User: What surface does this 67-residue minibinder cover on its target, subunit F of a V/A-type H+-transporting ATPase from Clostridia?

Target: MKIYCISDNIDTNVGLRLVGINGKVIHSREEVIAEINRVKDDPEIGILLITRKLAELVPELVDELKLSAGLPLILEIPDRHVDPDQDQEYITNYVQESIGIKL

Starting binder: MSILEKQAEDLEEALSSIASYIQALKEEEDKDDDTKEDIYFMSLVYPVLFNLYKKVKKKIKKERANQ

Predicted complex (target, then binder):
Amino acid sequence: MKIYCISDNIDTNVGLRLVGINGKVIHSREEVIAEINRVKDDPEIGILLITRKLAELVPELVDELKLSAGLPLILEIPDRHVDPDQDQEYITNYVQESIGIKL
Amino acid sequence: MSILEKQAEDLEEALSSIASYIQALKEEEDKDDDTKEDIYFMSLVYPVLFNLYKKVKKKIKKERANQ
């Protein structure tokens, strides 16, 4: 069973491949819907990671997956090119609390 | 092995790979900006995956108690 990632940029995709997480770079709502449906039909994919920008294109579908009892488990992740002004509060709170390491 | 147990195992492997990658990069002496960005990015991803892992482990424990 595998972890799979859909992301809105190549640098996030490349970074996750270095730690063994394959994925696809997608840019439009229609592509996101199609890829999520493909992933739902793939029994080899147990966990789906999605970047926040893509999750915002399909919030109803992300919510549906979070409530479903089936595969995959869906999880929003930050992307590699965070905007410090927009993401600073998210980064500080979650990273420091979860792993005890100040960045 | 149950689906939840397979998901927990995959998360353990990803978390281990991310932690090892962060440690290896932090040990480099002359880090360029790309290396610093990789450390930062993986340090953001790790806690998000770890929180999911904790939720999955809690569900496994609950399911075993209901058997």
């Amino acid at each position: 069973m595998k972890i799979y990632c859909i992301s809105d940029n190549i640098d996030t995709n490349v970074g996750l491949r270095l730690v063994g997480i394959n994925g696809k770079v997608i840019h439009s709502r229609e592509e996101v819907i199609a890829e999520i449906n493909r992933v739902k039909d793939d029994p080899e994919i147990g966990i789906l990671l999605i970047t926040r920008k893509l999750a915002e294109l399909v919030p109803e579908l992300v919510d549906e997956l979070k409530l479903s009892a089936g595969l995959p488990l869906i999880l929003e992740i930050p992307d590699r090119h965070v905007d410090p002004d927009q993401d600073q509060e998210y980064i500080t709170n979650y990273v420091q609390e979860s792993i005890g390491i100040k960045l | 092995m149950s689906i939840l147990e397979k998901q927990a195992e995959d998360l353990e492997e990803a978390l281990s790979s991310i932690a090892s990658y962060i440690q290896a990069l932090k040990e480099e002496e002359d880090k360029d900006d790309d290396t610093k960005e990789d450390i930062y990015f993986m340090s953001l991803v790790y806690p998000v995956l770890f929180n999911l892992y904790k939720k999955v482990k809690k569900k496994i424990k609950k399911e075993r108690a209901n058997q």

Advisor: Its two helices cover a largely hydrophobic face. The first runs past target Met1, Ile47 and Val19, and the second crosses target Leu75 and reaches the loop holding Arg80. All structures and binding changes here are computed predictions, not measurements.

User: Does the candidate with binder Leu11 to Gln and Asp38 to Gln bind less or more avidly than the starting baseline?

Advisor: Far less avidly, by prediction. Leu11, in the first helix, rests against target Ile47, while Asp38, in the second, forms a salt bridge with target Arg80. The mutations remove a hydrophobic side chain and a charge together, and the candidate cannot be placed reliably on the target. Either could be responsible.

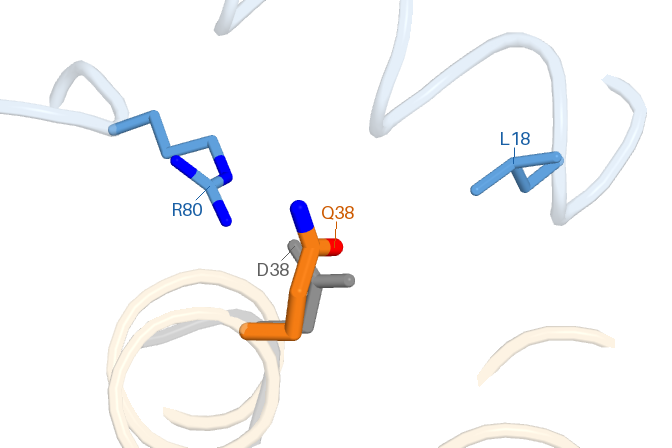
Binder Asp38 to Gln is overlaid on the earlier pose near target Leu18 and Arg80, with the old side chain gray, the new one orange and target residues blue. Each close-up shows one of several predicted models, with close polar atoms joined by dashes; only those that persist from model to model count as bonds in the text.

User: Is binder Phe41 to Met going to bind worse?

Advisor: Yes, the prediction is much worse. Phe41, in the second helix, lies against target Leu16, Asp79 and Arg80. With methionine no dependable arrangement emerges, suggesting that a flexible chain cannot replace the broad, rigid ring.

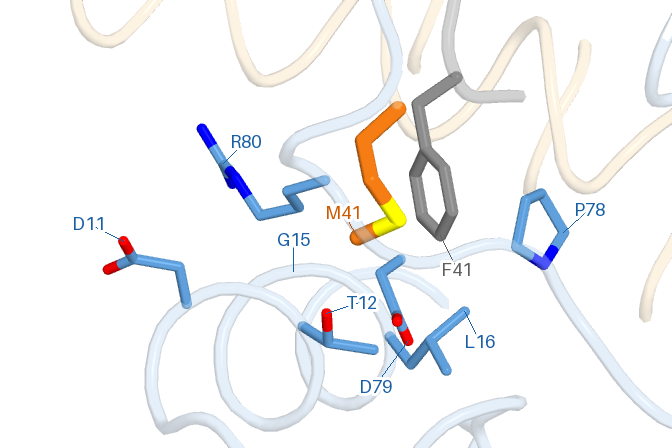
Binder Phe41 to Met is shown with target residues including Leu16, Asp79 and Arg80.

User: Is binding preserved, improved or reduced following binder Asp38 to Ala?

Advisor: Reduced, in the prediction. Alanine only grazes target Arg80, so the salt bridge goes. That arginine also loses its salt bridge with binder Glu37 and its hydrogen bond to the backbone of binder Asp34. Asp38 seems to hold this polar cluster together.

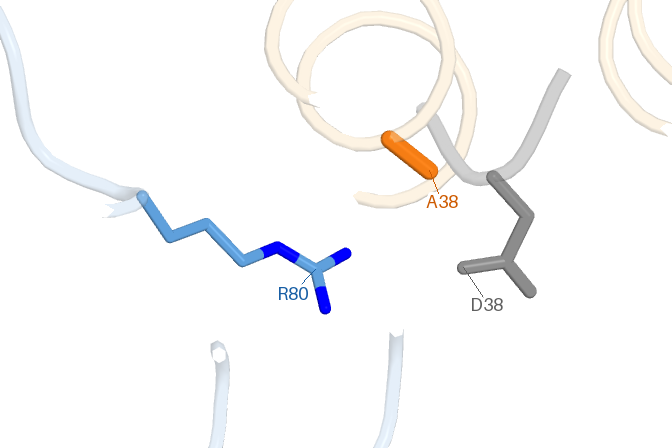
Binder Asp38 to Ala is shown beside target Arg80.

User: Would binder Gln7 to Phe make it bind any differently from the baseline?

Advisor: Yes, far more weakly, as modelled. Gln7, in the first helix, hydrogen-bonds to the backbone of target Gly46 and touches target Ile47 and Leu73. The candidate has no trustworthy bound position, perhaps because the ring is too bulky for this site.

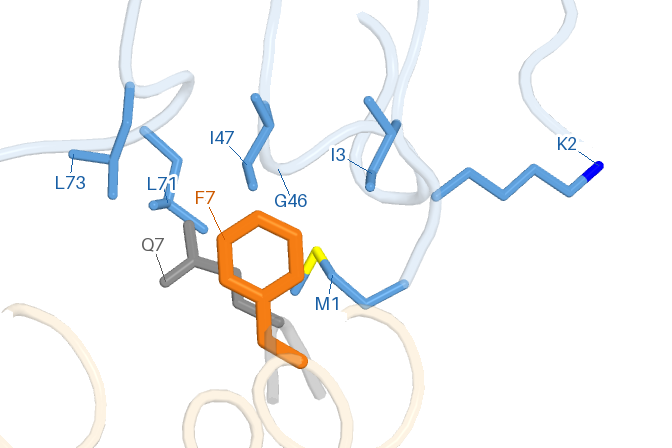
Binder Gln7 to Phe appears among target residues including Gly46, Ile47 and Leu73.

User: Does binder Val48 to Leu bind less or more avidly?

Advisor: More avidly, the prediction says. In the second helix, valine touches target Leu75. Leucine keeps that contact and reaches target Ile77 and Tyr94, so its extra length probably buries more hydrophobic surface. Next door, binder Leu49 shifts from the target's own Leu49 to its Leu75. This candidate becomes the baseline.

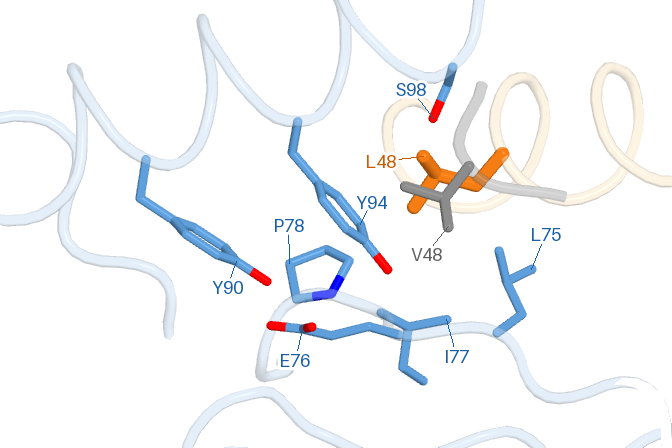
Binder Val48 to Leu is shown with target residues including Leu75, Ile77 and Tyr94.

User: Is binder Leu52 to Val going to bind worse?

Advisor: Yes, it is predicted to. Both side chains meet target Leu75 from the second helix, so the contacts alone do not explain the drop. Valine is shorter and less suited to helices, and either property might matter. Leu52 stays.

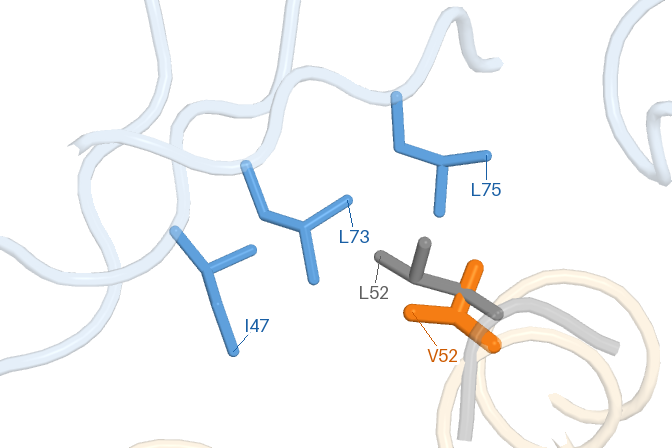
Binder Leu52 to Val appears near target Ile47, Leu73 and Leu75.

User: Is binding preserved, improved or reduced with binder Leu4 to Ser and Asp10 to Leu?

Advisor: Improved, as computed. Both sit in the first helix, where position 4 has no lasting target contact before or after. Asp10 touches target Met1 and Ile3 and hydrogen-bonds to the backbone of target Lys2. Leucine gives up that bond but lies against all three, plus target Ile47. Better hydrophobic packing is a plausible cause, though the pairing prevents crediting either mutation alone. Both enter the baseline.

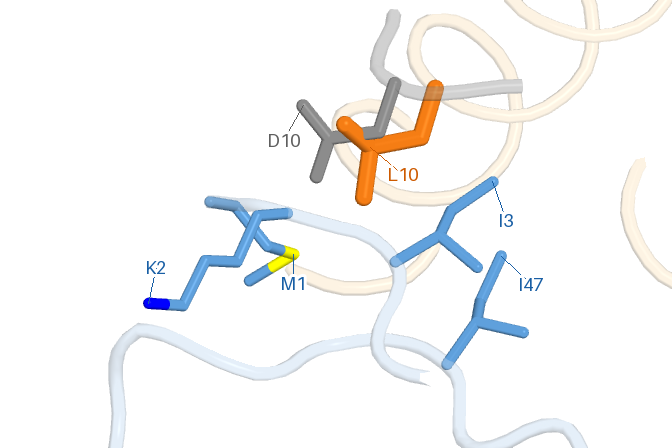
Binder Asp10 to Leu is shown with target Met1, Lys2, Ile3 and Ile47.

User: Would binder Lys55 to Arg bind any differently?

Advisor: No, predicted binding is essentially unchanged. Neither side chain steadily engages the target from this spot in the second helix. Binder Tyr40 and Leu44 lose touch with target Pro84 and Val82, respectively, at no evident cost. The baseline keeps lysine.

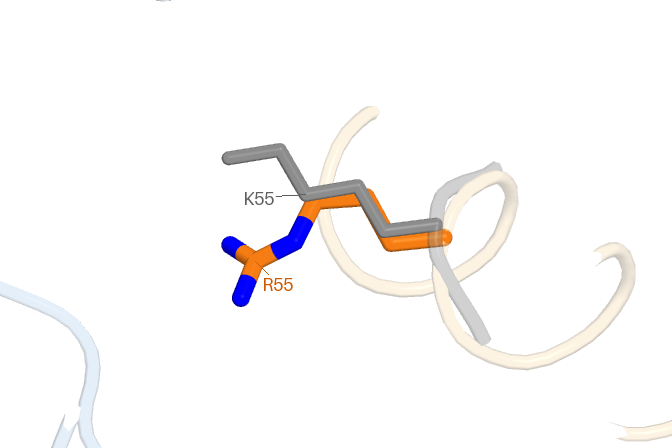
Binder Lys55 to Arg is shown with no target residue close enough to draw.

User: With binder Gln7 to Leu and Met42 to Tyr, is binding less or more avid?

Advisor: About equally avid, by prediction. Leu7 loses the hydrogen bond to target Gly46 but stays against Ile47 and Leu73 and spreads to target Met1 and Leu71. In the second helix, Met42 covers target Gly15, Leu16 and Val19, whereas tyrosine drops Leu16 and hydrogen-bonds to the Gly15 backbone. Gains and losses may cancel, and neither mutation is kept.

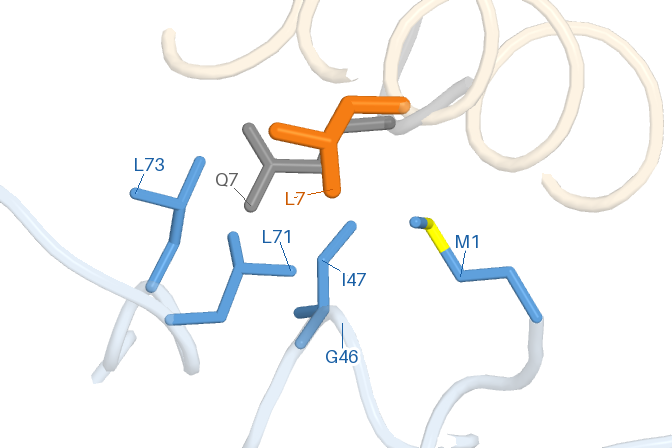
Binder Gln7 to Leu appears with target Met1, Gly46, Ile47, Leu71 and Leu73.

User: Is the candidate with binder Ile18 to Ala and Met42 to Gln going to bind worse?

Advisor: Yes, weaker binding is expected. Position 18, in the first helix, still touches target Val19 as alanine. Gln42 hydrogen-bonds to the backbone of target Gly15 but loses methionine's packing, and binder Glu37 loses its salt bridge to target Arg80. Thinner hydrophobic cover around target Val19 may be the cause, and both mutations could contribute.

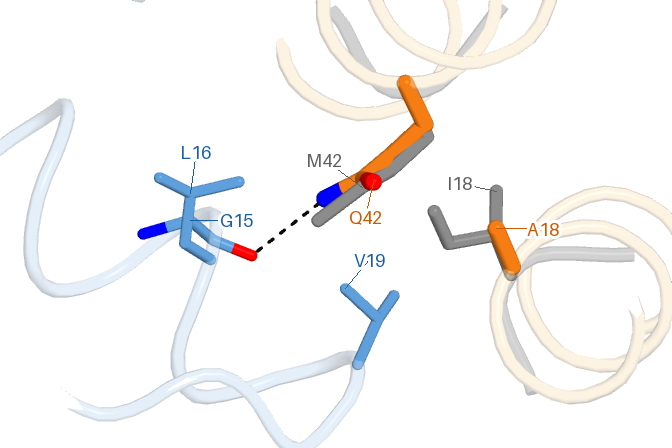
Binder Ile18 to Ala and Met42 to Gln are shown with target Gly15, Leu16 and Val19.

User: Is binding preserved, improved or reduced after binder Glu27 to Ala and Lys31 to Pro?

Advisor: Preserved, as modelled. Position 27 is in the first helix and 31 in the connecting loop. Neither holds a target contact before or after, which probably explains the tolerance. The baseline stands.

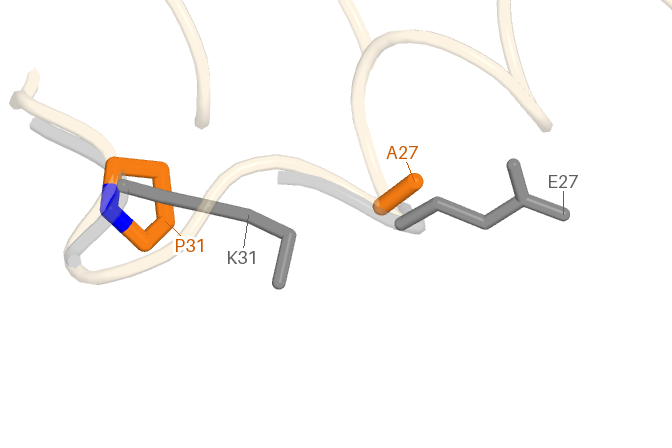
Binder Glu27 to Ala and Lys31 to Pro appear with no target residue near enough to draw.

User: Would binder Ser17 to Ala make any difference?

Advisor: Essentially none is predicted. Both small side chains sit against target Val19 from the first helix, so the hydroxyl appears dispensable. Serine stays.

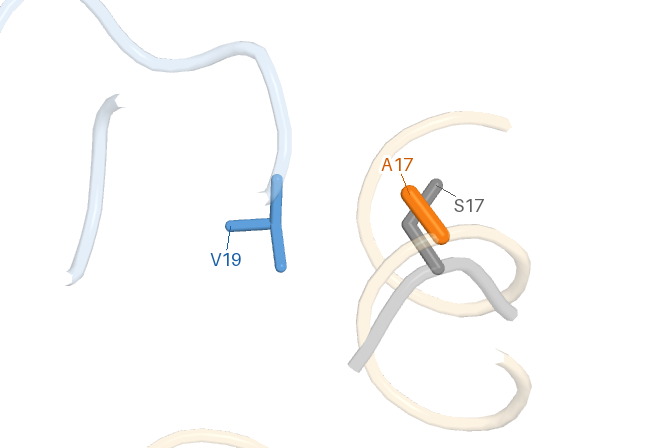
Binder Ser17 to Ala is shown beside target Val19.

User: Does binder Met42 to Tyr alone bind less or more avidly?

Advisor: About equally, in the prediction. Tyrosine gains the backbone hydrogen bond to target Gly15 but leaves target Leu16 and Val19, while binder Asp34 and Glu37 let go of target Arg80. This looks like an even trade, and methionine stays. It also suggests that Gln7 to Leu is roughly neutral in the earlier pair.

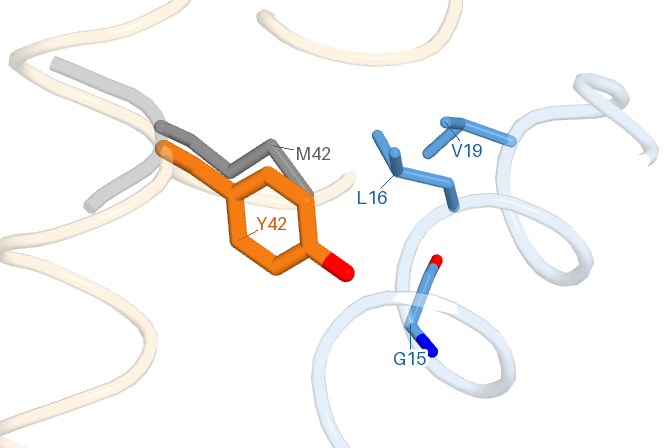
Binder Met42 to Tyr appears with target Gly15, Leu16 and Val19.

User: Is binder Tyr40 to Phe going to bind worse?

Advisor: No, it is expected to bind about equally. From the second helix, tyrosine touches target Val82, Pro84 and Ile91. Phenylalanine retains only Val82, so the other contacts seem to add little. The baseline is unchanged.

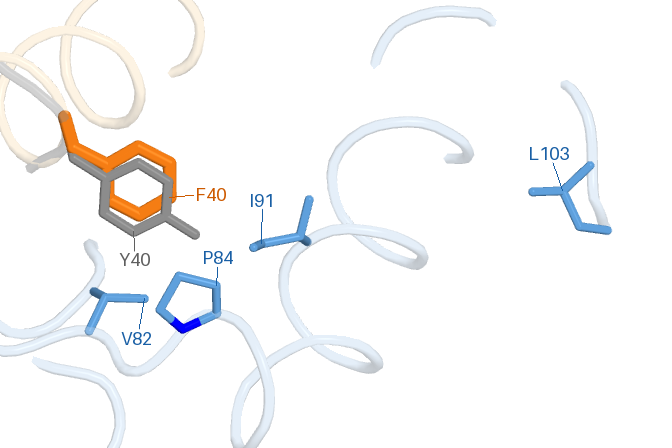
Binder Tyr40 to Phe is shown with target Val82, Pro84, Ile91 and Leu103.

User: Is binding preserved, improved or reduced following binder Gln7 to Leu with Asp38 to Ala?

Advisor: Preserved, by prediction. Leu7 again trades its hydrogen bond for wider packing, and binder Leu52 gains target Ile47 and Leu73. Ala38 again undoes the polar cluster at target Arg80, a loss that hurts the starting design. The added packing may compensate, or the present baseline may depend less on that cluster. Neither mutation is carried forward.

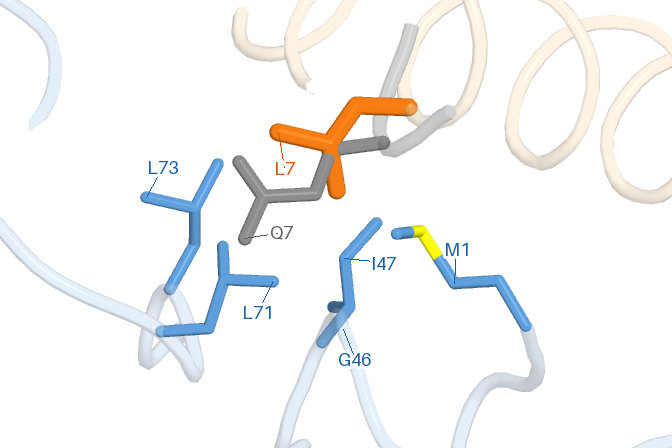
Binder Gln7 to Leu is shown among target Met1, Gly46, Ile47, Leu71 and Leu73.

User: Would binder Met42 to Leu with Leu52 to Phe bind any differently?

Advisor: Yes, far more weakly, as computed. Leu42 keeps target Val19 but loses Gly15 and Leu16, while Phe52 adds target Leu73 to Leu75. Other contacts shift along the second helix, including losses at target Arg80, Val82 and Pro84. The new shapes may seat that helix less well, but their effects cannot be separated.

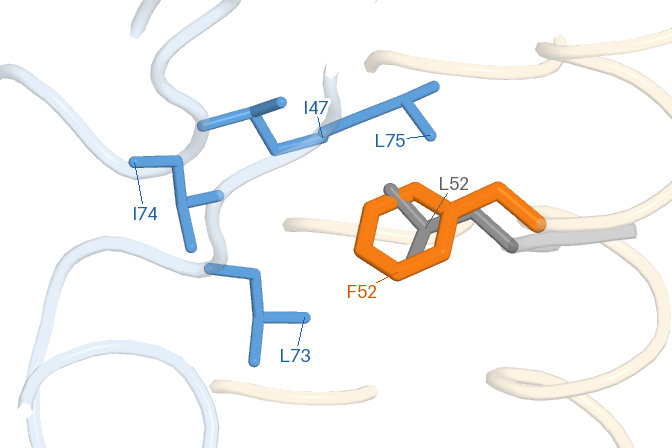
Binder Leu52 to Phe appears with target Ile47, Leu73, Ile74 and Leu75.

User: Does binder Leu10 to Gln bind less or more avidly than the baseline?

Advisor: Less avidly, the prediction says. Glutamine stays against target Met1 and Lys2 and hydrogen-bonds to the Met1 backbone, but loses target Ile3 and Ile47. The new bond apparently cannot replace that packing, which supports a hydrophobic residue at binder position 10.

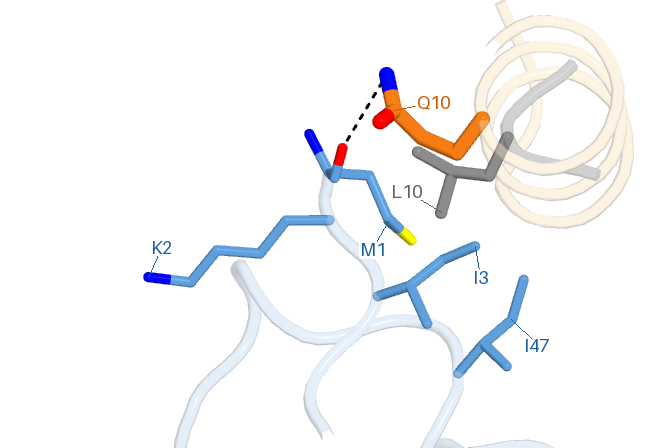
Binder Leu10 to Gln is shown with target Met1, Lys2, Ile3 and Ile47.

User: Which design comes out best overall?

Advisor: The one carrying binder Leu4 to Ser, Asp10 to Leu and Val48 to Leu. It is predicted to bind far better than the start, with a confidently modelled interface.

Final binder: MSISEKQAELLEEALSSIASYIQALKEEEDKDDDTKEDIYFMSLVYPLLFNLYKKVKKKIKKERANQ

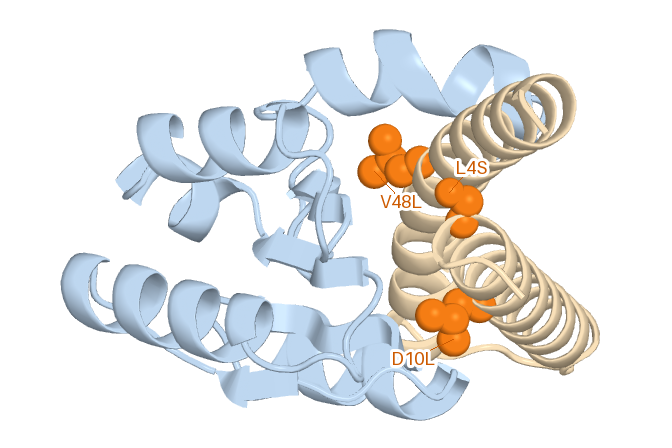
The final complex shows the target in pale blue and the binder in pale orange, with side chains that differ from the start as orange spheres.

User: What does this target want from a binder?

Advisor: The predictions favor hydrophobic side chains of well-matched shape. On the binder, that means leucine at 10 against target Ile3 and Ile47, leucine at 48 reaching target Ile77 and Tyr94, leucine at 52 on target Leu75, and phenylalanine at 41 between target Leu16 and the Arg80 loop.

Binder position 7 accepts glutamine or leucine, and 42 accepts methionine or tyrosine. Binder Asp38 supports the polar cluster at target Arg80, though its loss is tolerated alongside Leu7 in the improved design. The mutations tried at binder positions 17, 27, 31, 40 and 55 make little difference.

The predictions argue against phenylalanine at binder position 7, glutamine at 10, methionine at 41 and valine at 52. They also disfavor binder Gln11 with Gln38, Ala18 with Gln42, and Leu42 with Phe52, each judged only as a pair. On this surface, they give no reason to trade hydrophobic packing for an extra hydrogen bond.